Side chains at the interface of a nanobody and 6-carboxy-5,6,7,8-tetrahydropterin synthase

The target is bacterial 6-carboxy-5,6,7,8-tetrahydropterin synthase: MKFELKQHFQIESARFLPHLPASHPCSRMHGHSFKLILTLVGDLDPKIGWVIDYNDIQAVMKPFLDQIDHRVLNEVPGLENPTSELLAKWLYDKARPVLPTLVKVTVAETPATECSYPVI

The starting binder is a nanobody: EVQLVESGGGLVQPGGSLTLSCAASGFTGDLVITAWYRQAPGKKRELVAGITRKGITKYMDSVKGRFTISRDNAKNSVYLQMNSLRAEDTAVYYCATLVFKASGIEEVWGQGTLVTVSS

Co-folded model of the target and the binder:
């Protein structure tokens, strides 16, 4: 019996998009509050009845979040071009090996839009 | 409250050089990205150059090879060395920075310094 869990995080990060022309608003440096959503899918632990302890998700994610929260994303290896799409992929690729129930990372720059990786 | 003070603007002949300075004072957090923007009369403000704390830079295409951005972290200052100046470089130059605070990110702007490139 499969259940879906969503763990929300919020980070404050600075970036610039290096491949846009200087006249484009996104080429300038600016800060974002990013909403990050991890979607996990798994079976219940037969004794406890949960998929995974949310505290464990938070603990294993902390070293990855510390690399990006209150940081300039362009200075993070692998995020030299830090679009929301590439941030979602970066975080998924880092987290999937230590969270095997992780199926998707979603990045929202605003409440109106979000980007997910991978497509499921 | 963080304040930015630009200096070093002035009148210069084509082919000449200027160094702009951006000094931060009153800071309550780290300066992590600082950039120079410019605005010519009747035009939109545009990014000229930016630098991160670790020294990653970005330049607009028309200034590459002529302008160099640098920073002195001990003085909380960022510099723009402008060489081989052209009439189209005439603008008000603004310094801006991001400051991380406990409750988010603040964007701080200076008042601007005028650069005039004229014969």
């Amino acid at each position: 019996m499969k259940f879906e869990l969503k763990q929300h995080f919020q980070i404050e990060s600075a970036r610039f998009l290096p491949h846009l022309p200087a006249s484009h608003p996104c080429s300038r440096m600016h800060g974002h509050s990013f909403k990050l959503i991890l979607t996990l899918v798994g079976d219940l632990d037969p004794k406890i009845g949960w998929v995974i302890d949310y505290n464990d998700i938070q603990a294993v994610m902390k070293p990855f979040l510390d690399q990006i929260d209150h940081r300039v994303l362009n200075e993070v290896p692998g995020l030299e071009n830090p679009t929301s799409e590439l941030l979602a992929k970066w975080l998924y690729d880092k987290a999937r090996p230590v969270l095997p129930t992780l199926v998707k990372v979603t990045v929202a720059e605003t409440p109106a839009t979000e980007c997910s990786y991978p497509v499921i | 409250e963080v304040q930015l003070v630009e200096s070093g603007g002035g009148l210069v002949q084509p082919g000449g050089s200027l160094t702009l300075s951006c000094a931060a004072s009153g800071f309550t957090g780290d300066l992590v990205i600082t950039a120079w923007y410019r605005q010519a009369p009747g035009k939109k403000r545009e990014l000229v150059a930016g630098i991160t704390r670790k020294g990653i830079t970005k330049y607009m295409d028309s200034v590459k090879g002529r302008f160099t951005i640098s920073r002195d972290n001990a003085k909380n200052s960022v510099y723009l060395q402008m060489n081989s100046l052209r009439a189209e470089d005439t603008a008000v130059y603004y310094c801006a920075t991001l400051v991380f605070k406990a409750s988010g990110i603040e964007e701080v702007w200076g008042q601007g310094t005028l650069v005039t490139v004229s014969s």

The site on the target combines strand residues E12 to R15 and H30 to S33, nonpolar loop residues F16, M29 and V72, and polar neighbours such as R28, H70 and E75. Numbering is sequential along each chain and follows no antibody scheme. All structures and effects on binding described here are computed, not measured. Each trial mutates the best binder so far, called the reference.

Trial 1, D to S at position 30 and T to S at position 52, is predicted to weaken binding greatly. D30 has no stable partner, whereas T52 lies against target V72 and hydrogen-bonds to target E75. Serine keeps the hydroxyl, so the missing methyl may matter, but the variant cannot be placed reliably enough to tell.

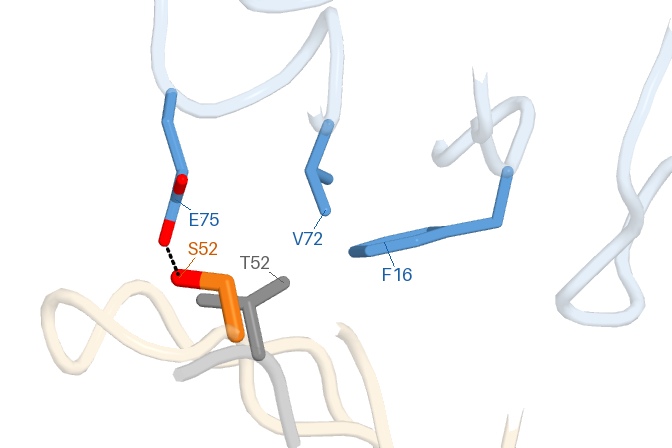
T to S at position 52 near target F16, V72 and E75, with the old side chain gray, the new one orange and target residues blue. The close-ups each come from a single predicted structure, whose polar contacts are dashed; only those that persist from model to model count as bonds in the text.

Trial 2, I to P at position 33 and E to D at position 107, gives a poorer predicted binder. I33 contacts target A14, M29 and V72, and E107 forms a salt bridge with target R28. Proline may distort CDR1 and aspartate may fall short of the arginine, though the new binding geometry is uncertain.

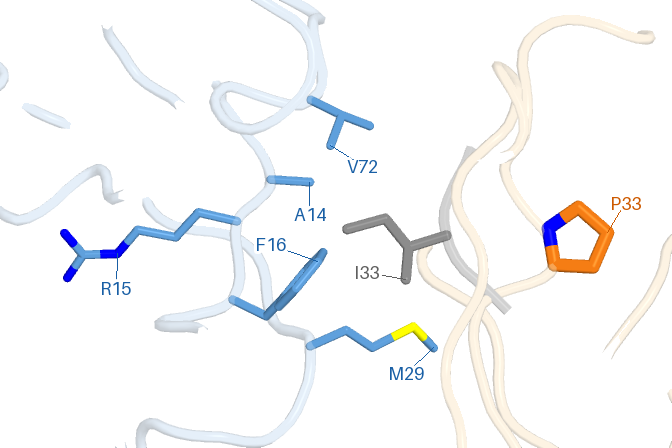
I to P at position 33, overlaid on the reference pose near target A14, M29 and V72.

Trial 3 changes T to I at positions 34 and 52 and is predicted to bind worse. T34 only grazes target M29. Isoleucine at 52 lacks the hydroxyl that bonds to target E75, a plausible cost, but again there is no dependable model of the complex.

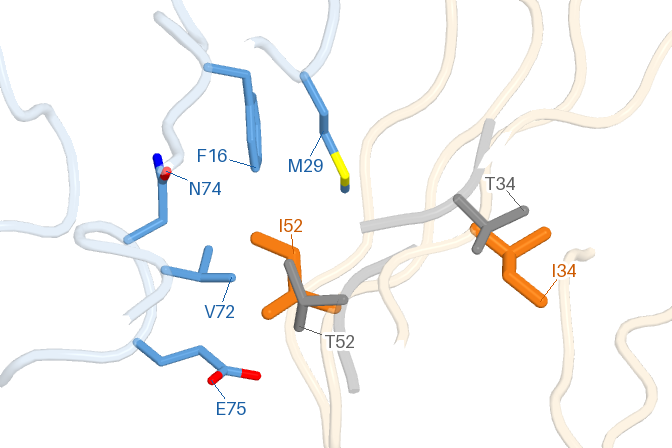
T to I at positions 34 and 52, near target M29, V72 and E75.

Trial 4, I to M at position 33 and S to Y at position 103, is predicted to strengthen binding and becomes the reference. M33 keeps target M29 and V72 and trades A14 for R15 and F16, perhaps because a flexible, unbranched chain reaches farther. Y103 only brushes target Q10 and E12, while the neighbouring G104 backbone gains a hydrogen bond to that glutamate. Either mutation could be responsible.

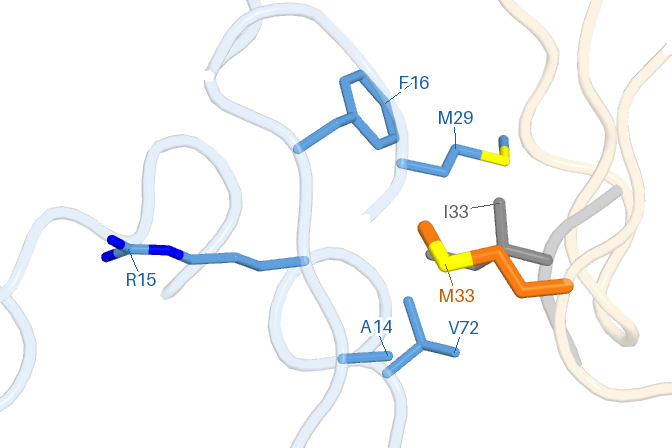
I to M at position 33, among target A14, R15, F16, M29 and V72.

Trial 5, F to L at position 100 and I to R at position 105, is expected to give a weaker binder. L100 retains target S13 and H70 but loses E12, A14 and R71. R105 hydrogen-bonds to target G31 and S33 while giving up E12, S13 and H32. The new polar bonds apparently do not repay the lost CDR3 packing.

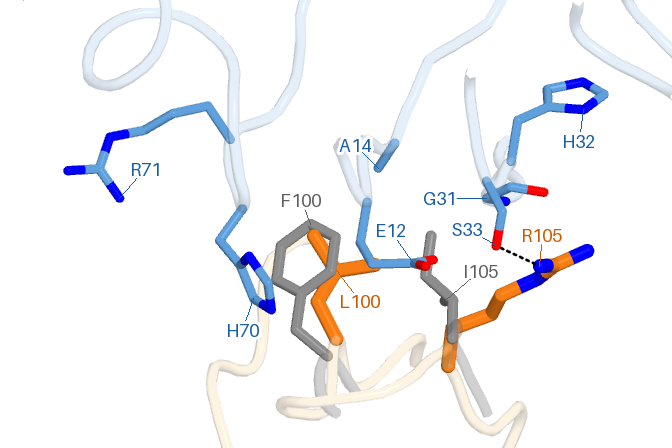
F to L at position 100 and I to R at position 105, near target E12, G31, S33 and H70.

Trial 6, G to L at position 50 and A to L at position 102, yields a better predicted binder, and both mutations are carried forward. Where G50 only skims target M29, L50 rests on target F16. Binder A35 and L47 also gain contact with target M29 and R28, respectively. Position 102 remains peripheral, so filling the space beside the phenylalanine is the likelier explanation.

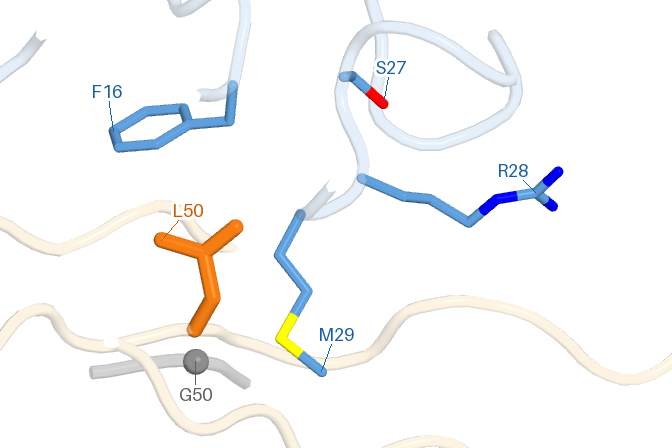
G to L at position 50, near target F16, R28 and M29.

Trial 7, K to D at position 58 and Y to L at position 59, is predicted to bind far worse. K58 donates hydrogen bonds to the target backbone at P18 and L20, whereas D58 keeps only the contact with target F16. A carboxylate may sit badly near backbone carbonyls. Position 59 has no lasting target contact in either form, though it could affect the nanobody's fold.

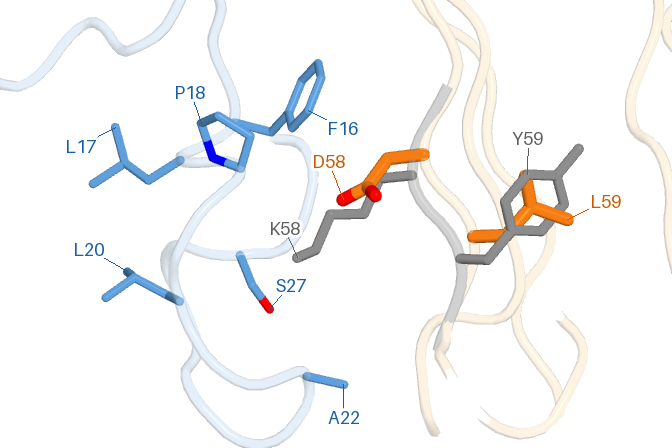
K to D at position 58 and Y to L at position 59, with target F16, P18 and L20.

Trial 8, F to L at position 100 and K to L at position 101, leaves predicted binding about the same, and the reference stands. L100 covers less of the target but holds A14 and H70. The hydrogen bond from position 101 to target H70 survives, presumably because it comes from the backbone.

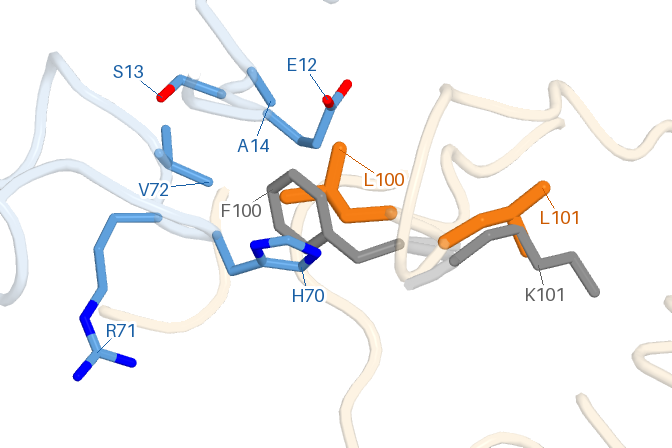
F to L at position 100 and K to L at position 101, near target A14, H70 and R71.

Trial 9, K to H at position 54 and G to E at position 104, is predicted to weaken binding. H54 keeps the lysine's contacts with target E75 and adds a side-chain hydrogen bond. E104, however, loses the backbone bond to target E12 and brings like charges together, which may outweigh that gain.

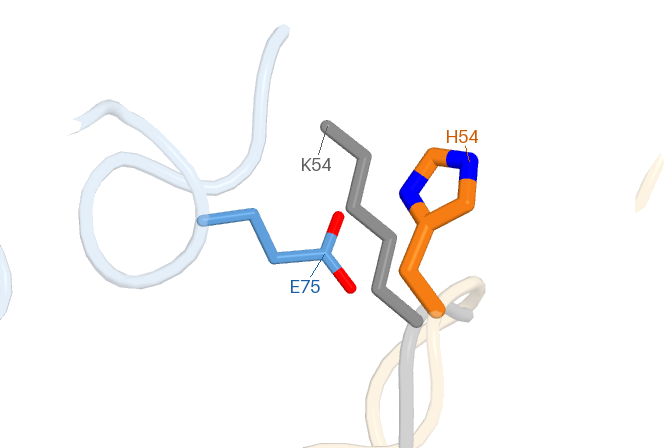
K to H at position 54, beside target E75.

Trial 10, M to F at position 33 and L to W at position 50, produces a much poorer predicted binder. F33 keeps only target M29, losing A14, R15, F16 and V72. Although W50 reaches target F16 and M29, binder A35, Y37 and L47 lose their packing around target R28 and M29. Together, the rigid rings probably crowd this patch.

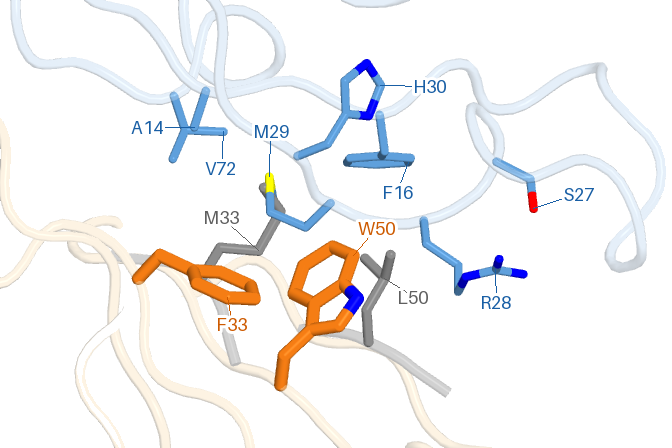
M to F at position 33 and L to W at position 50, near target F16, R28, M29 and V72.

Trial 11, M to L at position 33 and L to G at position 50, is predicted to bind worse. L33 reaches only target M29 and V72, and G50 no longer meets target F16. Leaving the patch underfilled seems costly too.

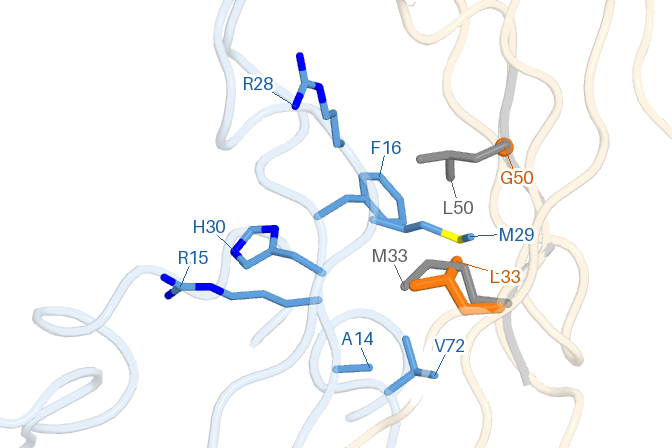
M to L at position 33 and L to G at position 50, near target A14, F16, M29 and V72.

Trial 12, L to I at position 31 and V to A at position 32, is expected to give a stronger binder and becomes the reference. Position 31 stays off the interface, A32 has less contact with target V72 than valine does, and F100 loses target E12. The contacts do not explain this gain.

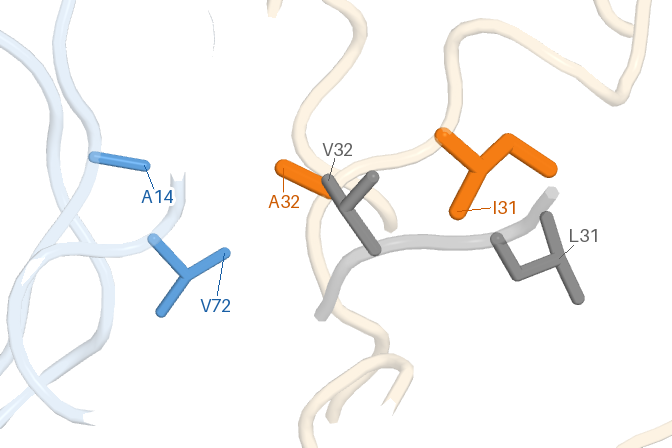
L to I at position 31 and V to A at position 32, with target A14 and V72.

Trial 13, I to V at position 56 and F to L at position 100, is predicted to weaken binding. The shorter V56 keeps target F16 but loses N74 and E75. L100 retains the phenylalanine's partners here and is tolerated in trial 8, so suspicion falls mainly on position 56.

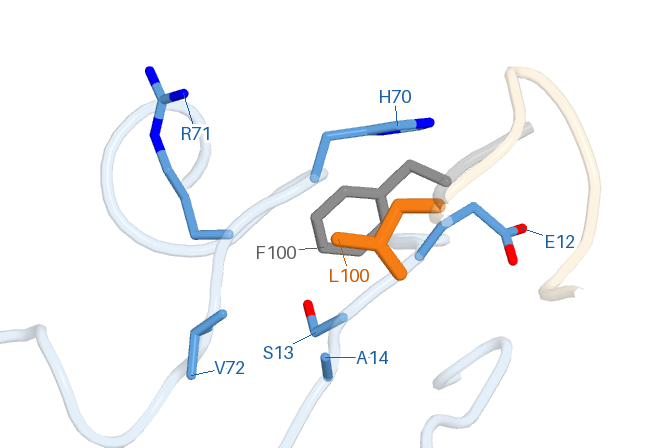
F to L at position 100, near target S13, A14, H70 and R71.

Trial 14, M to I at position 33 and L to S at position 50, makes a poorer predicted binder. I33 misses target A14 and R15, and the small, polar S50 leaves target F16. As in trial 11, reduced packing is the likely cause, with neither mutation isolated.

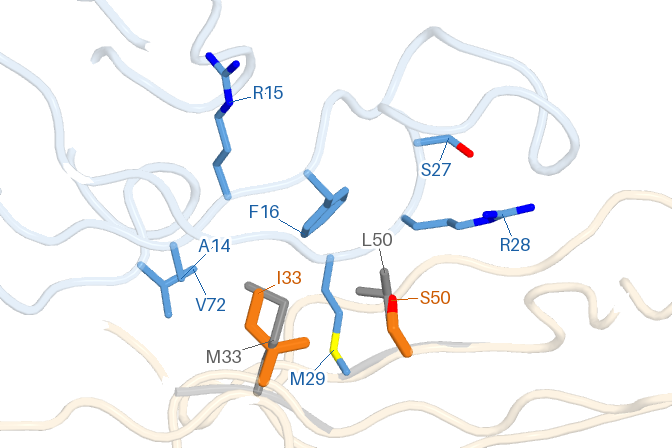
M to I at position 33 and L to S at position 50, near target A14, R15, F16 and M29.

Trial 15, K to T at position 58 and I to T at position 105, leaves predicted binding essentially unchanged and is not carried forward. T58 keeps target F16 without the hydrogen bond to P18, and T105 keeps target G31 but not S13. The lysine's bond thus looks dispensable, suggesting that trial 7 suffers from the negative charge or the mutation at 59.

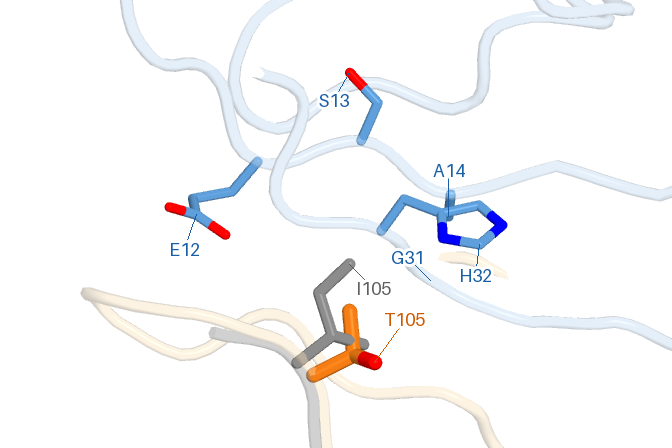
I to T at position 105, near target S13 and G31.

Trial 16, K to H at position 54 and L to A at position 98, is expected to give a far weaker binder. H54 again adds a hydrogen bond to target E75, but binder R53 loses its backbone bond to that residue. A98 keeps target M29 and loses H30, possibly leaving a cavity. Since H54 also appears in trial 9, it may share the blame.

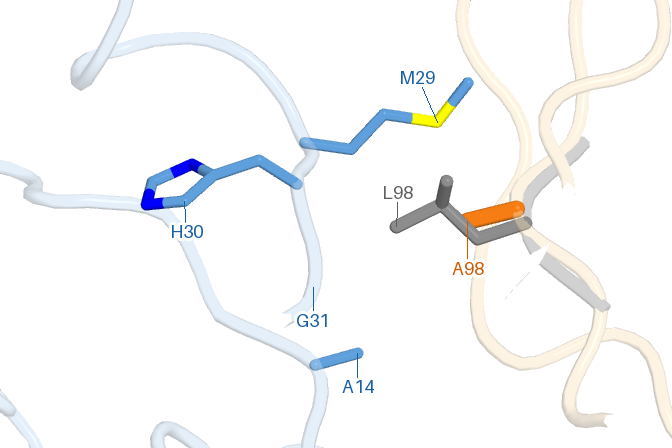
L to A at position 98, near target M29 and H30.

The best design overall comes from trial 12 and is predicted to bind far better than the start, with moderate confidence in its modelled interface. It carries I31, A32, M33, L50, L102 and Y103: EVQLVESGGGLVQPGGSLTLSCAASGFTGDIAMTAWYRQAPGKKRELVALITRKGITKYMDSVKGRFTISRDNAKNSVYLQMNSLRAEDTAVYYCATLVFKLYGIEEVWGQGTLVTVSS

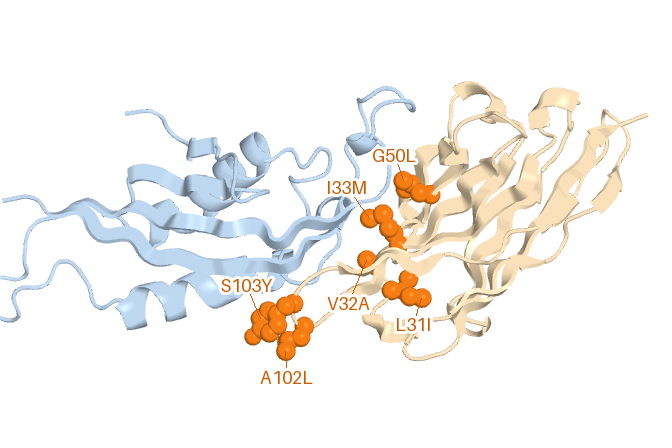
The final complex, with the target pale blue, the binder pale orange and side chains that differ from the start as orange spheres.

Against this target, the predictions favor medium-sized nonpolar side chains over target A14, F16, M29 and V72, with methionine at binder position 33 and leucine at 50. They also favor keeping L98 against target M29 and H30, and T52 and I56 beside target E75, which the CDR2 backbone engages as well. In CDR3, a hydrophobic residue at 100 covers target A14 and H70, while backbone hydrogen bonds link positions 101 and 102 to target H70 and G104 to target E12. Positions 58, 100, 101 and 105 accept some uncharged substitutes.

Because the mutations come in pairs, the cautions are inferences. The predictions disfavor aromatic rings at 33 and 50 together, proline at 33, replacing T52, shrinking 50, 56 or 98, acidic residues at 58 or 104, arginine at 105 and possibly histidine at 54. On the whole, they favor preserving close packing and backbone bonds over adding side-chain hydrogen bonds.